# An antibody interface on NADH-quinone oxidoreductase subunit F

The surface this antibody covers joins the side of a helix to an exposed strand and nearby loops, with hydrophobic side chains lying among charged ones. It belongs to NADH-quinone oxidoreductase subunit F from Eubacteriales, and the sequence may represent just one domain.

Target: MRVTICIGSACHLKGSREIIQQLQELVTEHGLSEKVDLNGSFCSGNCVNGVCVTVDDKLYSLKPDDTKEFFEKEILGRL

Starting antibody Fv: VH: EVQLQQSGAELVRAGSSVKMSCKASGYTFTNDYMNWVKQRPGQGLEWIGYIDPSNGDTKYNEKFKGKTTLTVDKSSSTAYMQLRSLTSEDSAVYFCARLKIPLTPGSKPYWGQGTTLTVSS VL: DIQMTQTTSSLSASLGDRVTISCRASQDLSLFLNWYQQKPDGTVKLLIYYADKLQSGVPSRFSGSGSGTDYSLTISNLEQEDIATYFCQQTYSETLTFGGGTKLEIK

Structure prediction before any mutation:
Amino acid sequence: MRVTICIGSACHLKGSREIIQQLQELVTEHGLSEKVDLNGSFCSGNCVNGVCVTVDDKLYSLKPDDTKEFFEKEILGRL
Amino acid sequence: EVQLQQSGAELVRAGSSVKMSCKASGYTFTNDYMNWVKQRPGQGLEWIGYIDPSNGDTKYNEKFKGKTTLTVDKSSSTAYMQLRSLTSEDSAVYFCARLKIPLTPGSKPYWGQGTTLTVSS
Amino acid sequence: DIQMTQTTSSLSASLGDRVTISCRASQDLSLFLNWYQQKPDGTVKLLIYYADKLQSGVPSRFSGSGSGTDYSLTISNLEQEDIATYFCQQTYSETLTFGGGTKLEIK
Repeated sequence: MRVTICIGSACHLKGSREIIQQLQELVTEHGLSEKVDLNGSFCSGNCVNGVCVTVDDKLYSLKPDDTKEFFEKEILGRL
Repeated sequence: EVQLQQSGAELVRAGSSVKMSCKASGYTFTNDYMNWVKQRPGQGLEWIGYIDPSNGDTKYNEKFKGKTTLTVDKSSSTAYMQLRSLTSEDSAVYFCARLKIPLTPGSKPYWGQGTTLTVSS
Repeated sequence: DIQMTQTTSSLSASLGDRVTISCRASQDLSLFLNWYQQKPDGTVKLLIYYADKLQSGVPSRFSGSGSGTDYSLTISNLEQEDIATYFCQQTYSETLTFGGGTKLEIK
């Protein structure tokens, strides 16, 4: 499973660093470091209401407070 | 396994152009940016730019705008770099690389073996 | 563009030493910094990602630290195989840039 997080300057201002740190912790806590390829990407222009996150081919918009629920539903729940 | 196979060494005259290749295998070519990096003998690494193979979008280091053109052929999973108006300053080893932005320990960047370019006067 | 500076271009140390290599950025990187090793044969290997995370298969004697504009790579218990050039790379901006490199030699 490939998870890509937007890390451009606009996404940084919207909290991409906190989302990254939470997802890194959750992936490690669940023993998923080899099953979940978590990486950054410079996605421009589409992050109006949050940080762009892609799980395989599906695009999401996240805020830091949504990260745990998102992980449980769209990452862990799809494994 | 991921492999980046670069084209062979080039010896070219000053003022001409050269186009070198980087063939990717072992992953979905359109999923990662392809970066190009210059290294002159005894010197550090200079990032040239990247291309997004999914749509052909490019980003160049300002130093290399006008010198360099990056392209891809999706059907052959091959990235290309063209250098124009060659001078002795262009003599270097050129790498293609998947310079990932890894956020977990399993995310691994890969480098090609390098293509040596020698520009003769 | 984000300028990356490694002020020490070459460094000599003895086997078993602790060595620290510094990297400074022209602006805050928010931990988006990698460390690479280039062996004399030209092969390049990622050591550290996201400022302080150890890449899979890299010996634990390598560690990264820092934040903001100032980052460091530390090698403890220096070994013969650590003869290489070490360079930092920022991944905060899509205009990626590298430090000038620090060549490590063992006396």

All structures and binding changes here are computer predictions, not laboratory measurements. Numbering runs sequentially along each chain, without an antibody numbering scheme. Antibody residues are labelled heavy or light, and the others are the target's. Each mutant is made from, and compared with, the best design so far, called the template.

## CDR-H3 and the loops around it

The first mutant changes heavy threonine 104 to tryptophan, light tyrosine 50 to threonine and light glutamate 94 to isoleucine. The modelled interface deteriorates. In the template these residues rest against Leu38, the helix pair Ile20 and Gln24, and Phe42, respectively. The mutant cannot be placed reliably on the target, so its contacts are unknown.

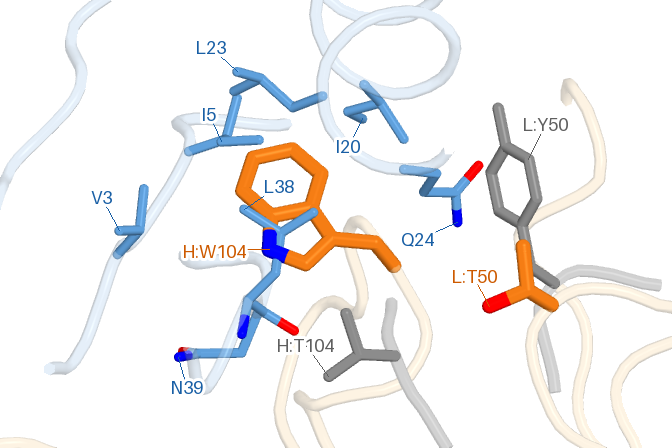
Heavy threonine 104 to tryptophan and light tyrosine 50 to threonine, overlaid on the template's pose near Ile20, Gln24 and Leu38, with old side chains gray, new ones orange and target residues blue. Dashes in these pictures mark polar contacts in a single prediction; the text follows the consensus of the predictions, so the two can differ.

Heavy aspartate 32 to threonine, paired with light glutamate 94 to tyrosine, scores below the template. Heavy Asp32, in CDR-H1, forms a salt bridge with Arg2 that neutral threonine cannot make. The pose is uncertain, and the larger side chain facing Phe42 may share the blame.

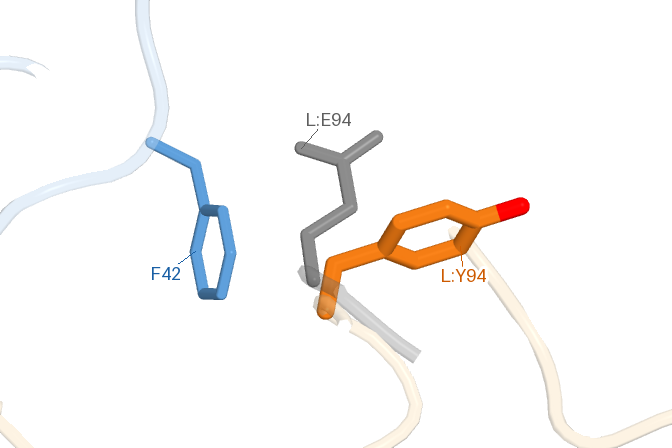
Light glutamate 94 to tyrosine beside Phe42.

With heavy aspartate 32 to tryptophan, heavy leucine 103 to glycine and light phenylalanine 32 to valine, the modelled interface deteriorates. Heavy Leu103 ordinarily lies against Ile20, Leu38 and Asn39, while light Phe32 covers Ile7 and Ile20. No dependable pose emerges, plausibly because both hydrophobic side chains shrink as the charge facing Arg2 disappears.

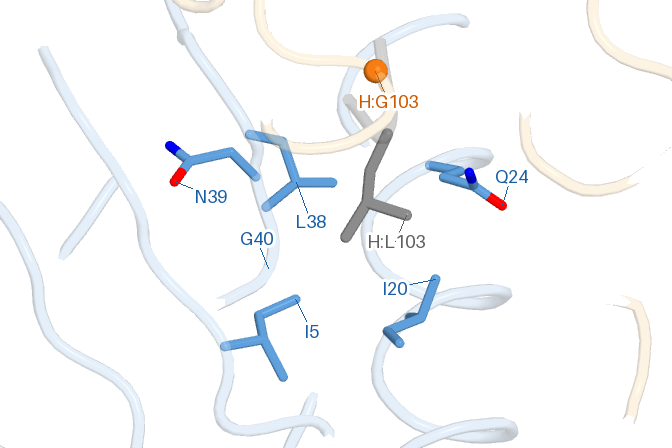
Heavy leucine 103 to glycine, overlaid on the template's pose among Ile20, Gln24 and Leu38.

Combining heavy aspartate 32 to threonine, heavy leucine 103 to proline and light tyrosine 50 to valine gives a mutant that scores below the template. The backbone of heavy Leu103 hydrogen-bonds to Gln24 and to the backbone of Leu38. Proline has no amide hydrogen and could upset this arrangement, although the unresolved pose leaves all three substitutions suspect.

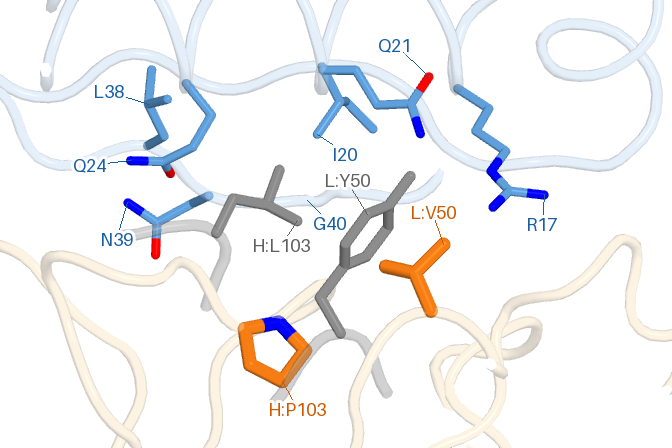
Heavy leucine 103 to proline and light tyrosine 50 to valine near Ile20, Gln24 and Leu38.

Next come heavy aspartate 32 to glycine, heavy leucine 103 to phenylalanine and light threonine 91 to arginine. Again the modelled interface deteriorates, and the antibody finds no clear position. Light Thr91 only grazes Ile7 and Phe42, hydrophobic neighbours that may suit arginine poorly. Phenylalanine keeps heavy 103 hydrophobic but changes its shape.

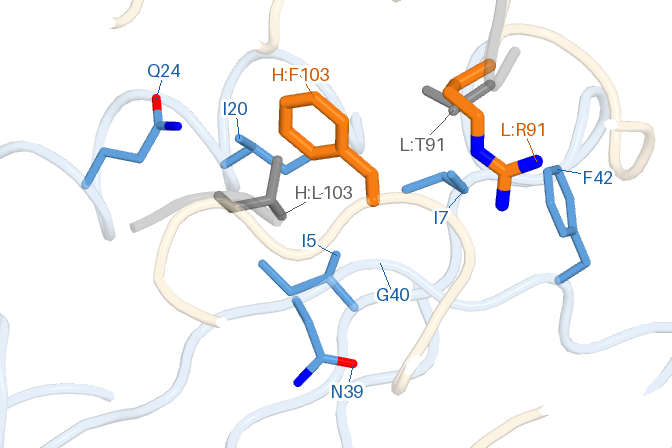
Heavy leucine 103 to phenylalanine and light threonine 91 to arginine, overlaid on the template's pose near Ile7, Ile20 and Phe42.

The mutant with heavy aspartate 32 to leucine and heavy proline 102 to aspartate scores below the template. Heavy Pro102 scarcely meets Leu38 but may help shape CDR-H3. There is no trustworthy pose to inspect. Every replacement of heavy Asp32 removes its charge, suggesting that the Arg2 salt bridge matters, though none isolates it.

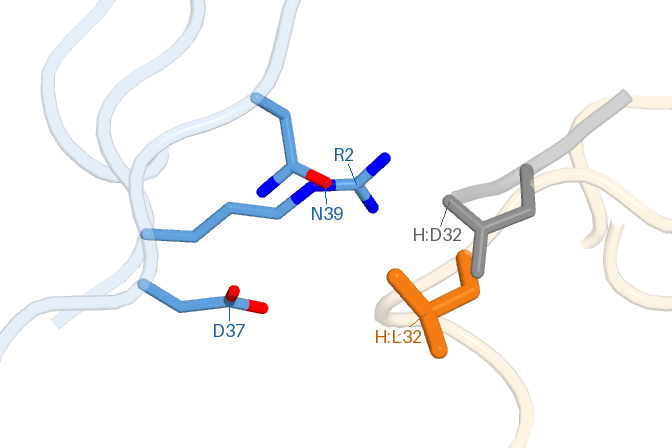
Heavy aspartate 32 to leucine near Arg2, Asp37 and Asn39.

## The strand edge and the helix

Heavy lysine 100 to proline, with light tyrosine 50 to phenylalanine, leaves the modelled interface about level. Heavy Lys100 pairs with Asp37 but also sits near the like charge of Arg2. Proline gives up both interactions and just brushes Asn39. Light Phe50 loses the packing on Ile20 and keeps only slight contact with Gln24. New hydrogen bonds, from heavy Ile101 to Asn39 and from heavy Ser107 to Leu38 and Asn39, may offset the losses. The starting design remains the template.

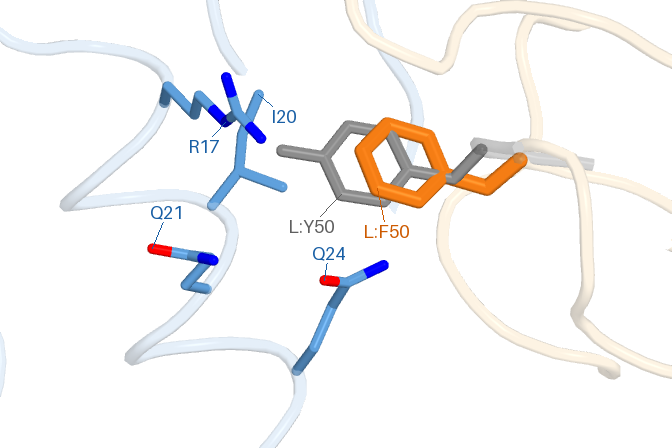
Light tyrosine 50 to phenylalanine beside Ile20 and Gln24.

On changing heavy glycine 106 to arginine, light lysine 53 to arginine and light tyrosine 92 to aspartate, the modelled interface improves greatly. Heavy Gly106 hardly reaches Ser33, whereas arginine lies along Glu34, Lys35, Val36 and Asp37, a stretch whose two acids may welcome its charge. In CDR-L3, light Asp92 exchanges faint contacts with Ser9, His12 and Phe42 for a salt bridge to Arg17. Light Arg53, like the lysine, only skims Gln24. Elsewhere, light Ser30 settles against Arg17 and light Ser56 hydrogen-bonds to Glu34. All three substitutions enter the new template.

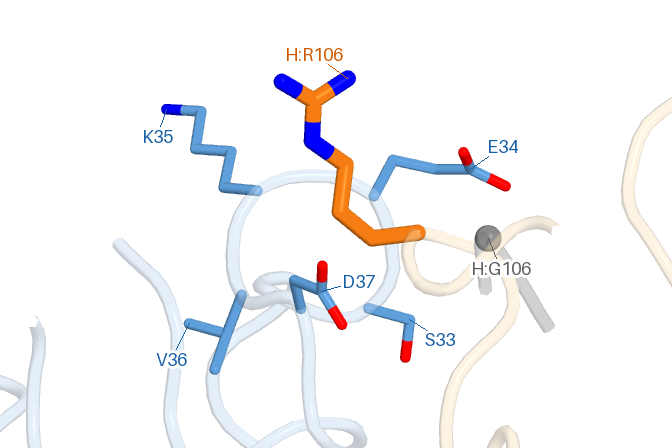
Heavy glycine 106 to arginine along Ser33 to Asp37.

## The hydrophobic centre

Heavy leucine 103 to isoleucine, together with light glutamate 94 to aspartate, scores far below this template. Both substitutions look conservative, yet the pose becomes unreliable. Isoleucine branches closer to the backbone and may fit poorly between Ile20 and Leu38, while aspartate has less length to lay against Phe42.

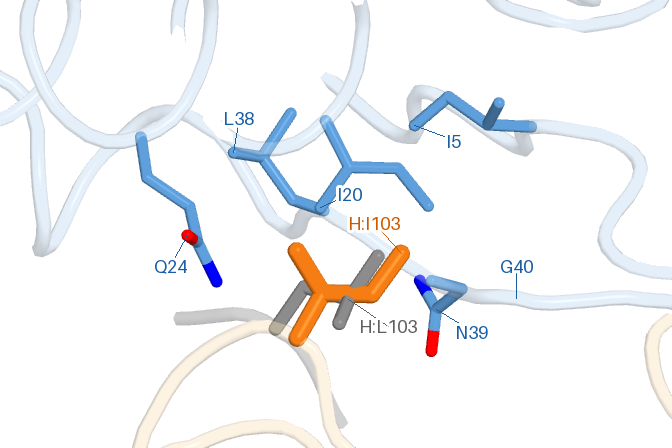
Heavy leucine 103 to isoleucine among Ile20, Leu38 and Asn39.

When heavy isoleucine 101 goes to phenylalanine and light serine 93 to proline, the modelled interface deteriorates sharply. Heavy Ile101 nestles against Ile7, Gly40 and Phe42 and shares a backbone hydrogen bond with Gly40. Light Ser93 is at the fringe of Phe42. With no settled pose, crowding by the new ring and distortion of CDR-L3 by proline are both possible.

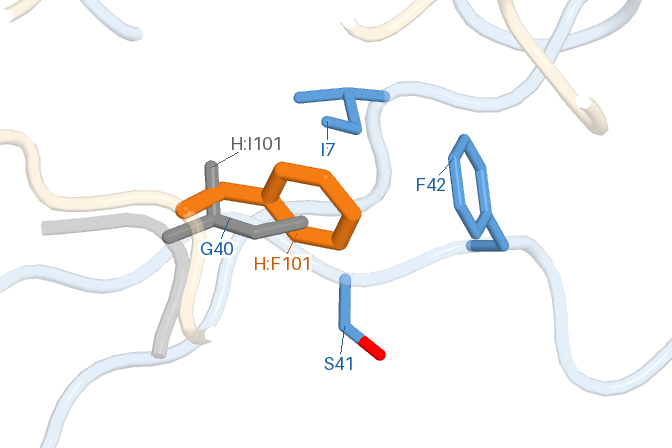
Heavy isoleucine 101 to phenylalanine near Ile7, Gly40 and Phe42.

Heavy asparagine 31 to phenylalanine and heavy leucine 103 to serine yield a mutant scoring far below the template, with no credible pose. Heavy Asn31 bonds to Arg2 through its backbone, which phenylalanine could in principle still do. Small, polar serine is unlikely to replace leucine's packing against Ile20 and Leu38.

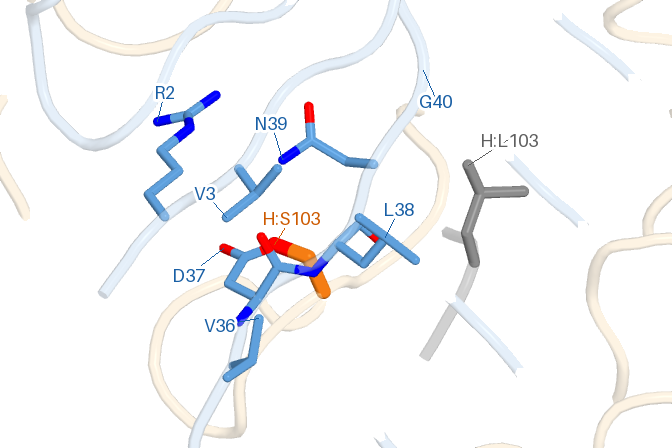
Heavy leucine 103 to serine, overlaid on the template's pose near Leu38 and Asn39.

With heavy leucine 103 to tyrosine, heavy serine 107 to threonine and light glutamate 94 to tyrosine, the modelled interface deteriorates severely and its geometry is uncertain. Threonine keeps the hydroxyl that heavy Ser107 offers Asp37, while both tyrosines add bulk. Smaller, larger and differently branched residues at heavy 103 all accompany losses. This suggests a fit specific to leucine, although other substitutions are always present.

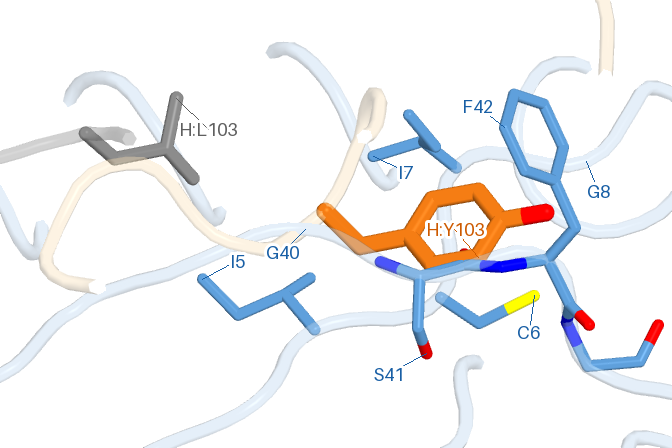
Heavy leucine 103 to tyrosine, overlaid on the template's pose with Ile7, Gly40 and Phe42 drawn.

## The charged rim

A mutant returning heavy arginine 106 to glycine and light aspartate 92 to tyrosine scores far below the template. Glycine keeps only glancing contact with Ser33, Glu34 and Asp37, and tyrosine rests on His12 instead of pairing with Arg17. Light Arg53 is still present, so it cannot sustain the earlier gain alone. The two reverted positions matter as a pair, but their shares are unknown.

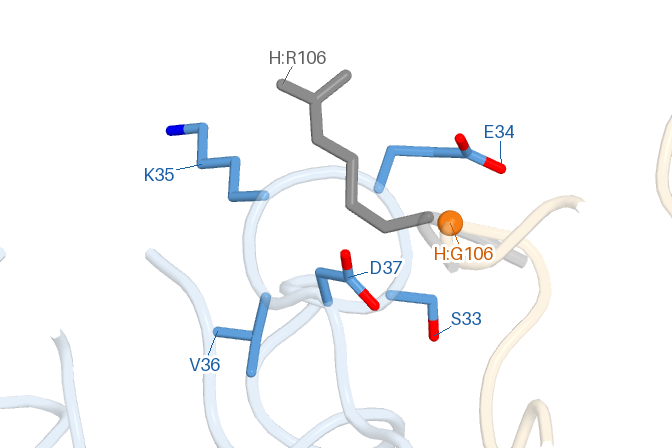
Heavy arginine 106 to glycine beside Ser33 to Asp37.

Substituting heavy serine 107 to arginine and light serine 56 to asparagine makes the modelled interface deteriorate steeply. The serines hydrogen-bond to Asp37 and Glu34, respectively. Arginine might seem a natural partner for Asp37, but no firm pose results, perhaps because longer side chains do not fit here.

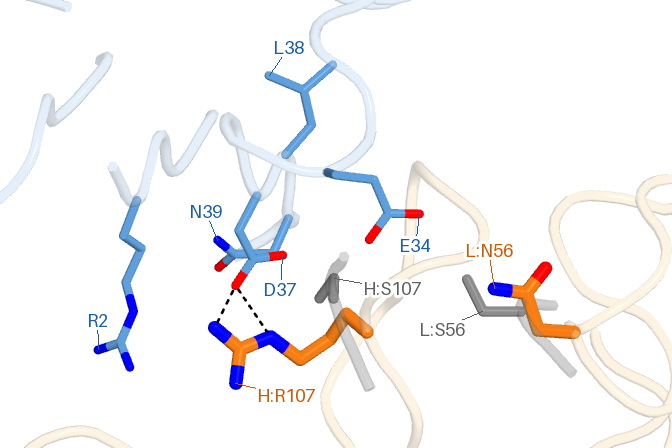
Heavy serine 107 to arginine and light serine 56 to asparagine near Glu34 and Asp37.

Heavy asparagine 31 to aspartate, with heavy tyrosine 33 to aspartate, scores far above the template. Heavy Asp31 retains the backbone bond to Arg2. Heavy Tyr33 has only marginal contact with Phe42, and its replacement has no steady partner. Elsewhere, heavy Arg106 gains a backbone hydrogen bond with Ser33, and light Arg53 bonds to Gln24. Extra negative charge near Arg2 may help, but the local contacts do not explain so large a gain. Both substitutions are kept.

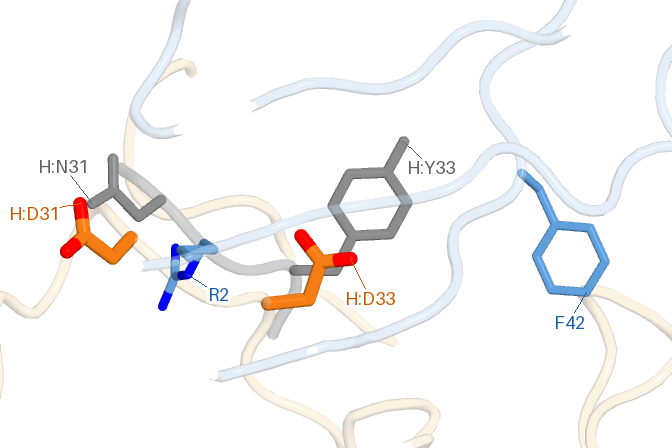
Heavy asparagine 31 to aspartate and heavy tyrosine 33 to aspartate, with Arg2 and Phe42.

## The interface as a whole

This last mutant is the best design, with a confidently predicted interface that scores far above the start. It carries heavy Asp31, Asp33 and Arg106 and light Arg53 and Asp92.

Final antibody Fv: VH: EVQLQQSGAELVRAGSSVKMSCKASGYTFTDDDMNWVKQRPGQGLEWIGYIDPSNGDTKYNEKFKGKTTLTVDKSSSTAYMQLRSLTSEDSAVYFCARLKIPLTPRSKPYWGQGTTLTVSS VL: DIQMTQTTSSLSASLGDRVTISCRASQDLSLFLNWYQQKPDGTVKLLIYYADRLQSGVPSRFSGSGSGTDYSLTISNLEQEDIATYFCQQTDSETLTFGGGTKLEIK

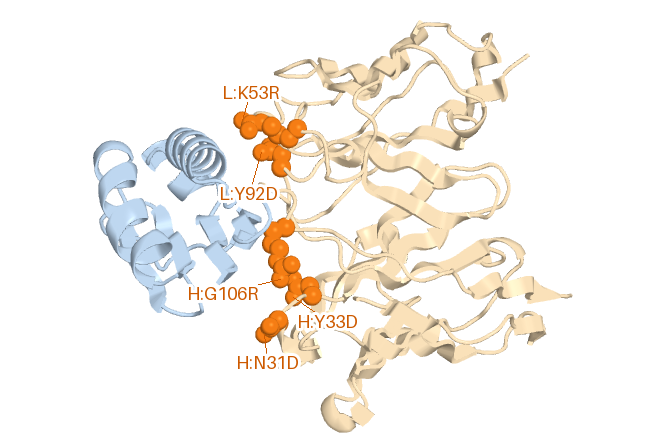
The final complex, with the target pale blue, the antibody pale orange and side chains that differ from the start as orange spheres.

The predictions favor a closely fitted hydrophobic centre. Heavy Ile101 and Leu103 cover Ile7, Phe42, Ile20 and Leu38, while the backbone of CDR-H3 pairs with Leu38 and Gly40. Aromatic side chains at light 32 and 50 lie against the helix, and light Glu94 rests on Phe42.

Around this centre they favor complementary charge: acids in CDR-H1, with heavy Asp32 meeting Arg2, aspartate at light 92 for Arg17, and arginine at heavy 106 along Glu34 to Asp37. Small hydroxyl side chains at heavy 107 and light 56 suit Asp37 and Glu34. The changes to avoid, judging from mutants with several substitutions, are neutralizing heavy Asp32, reshaping heavy Ile101 or Leu103, replacing light Glu94 and enlarging those two serines.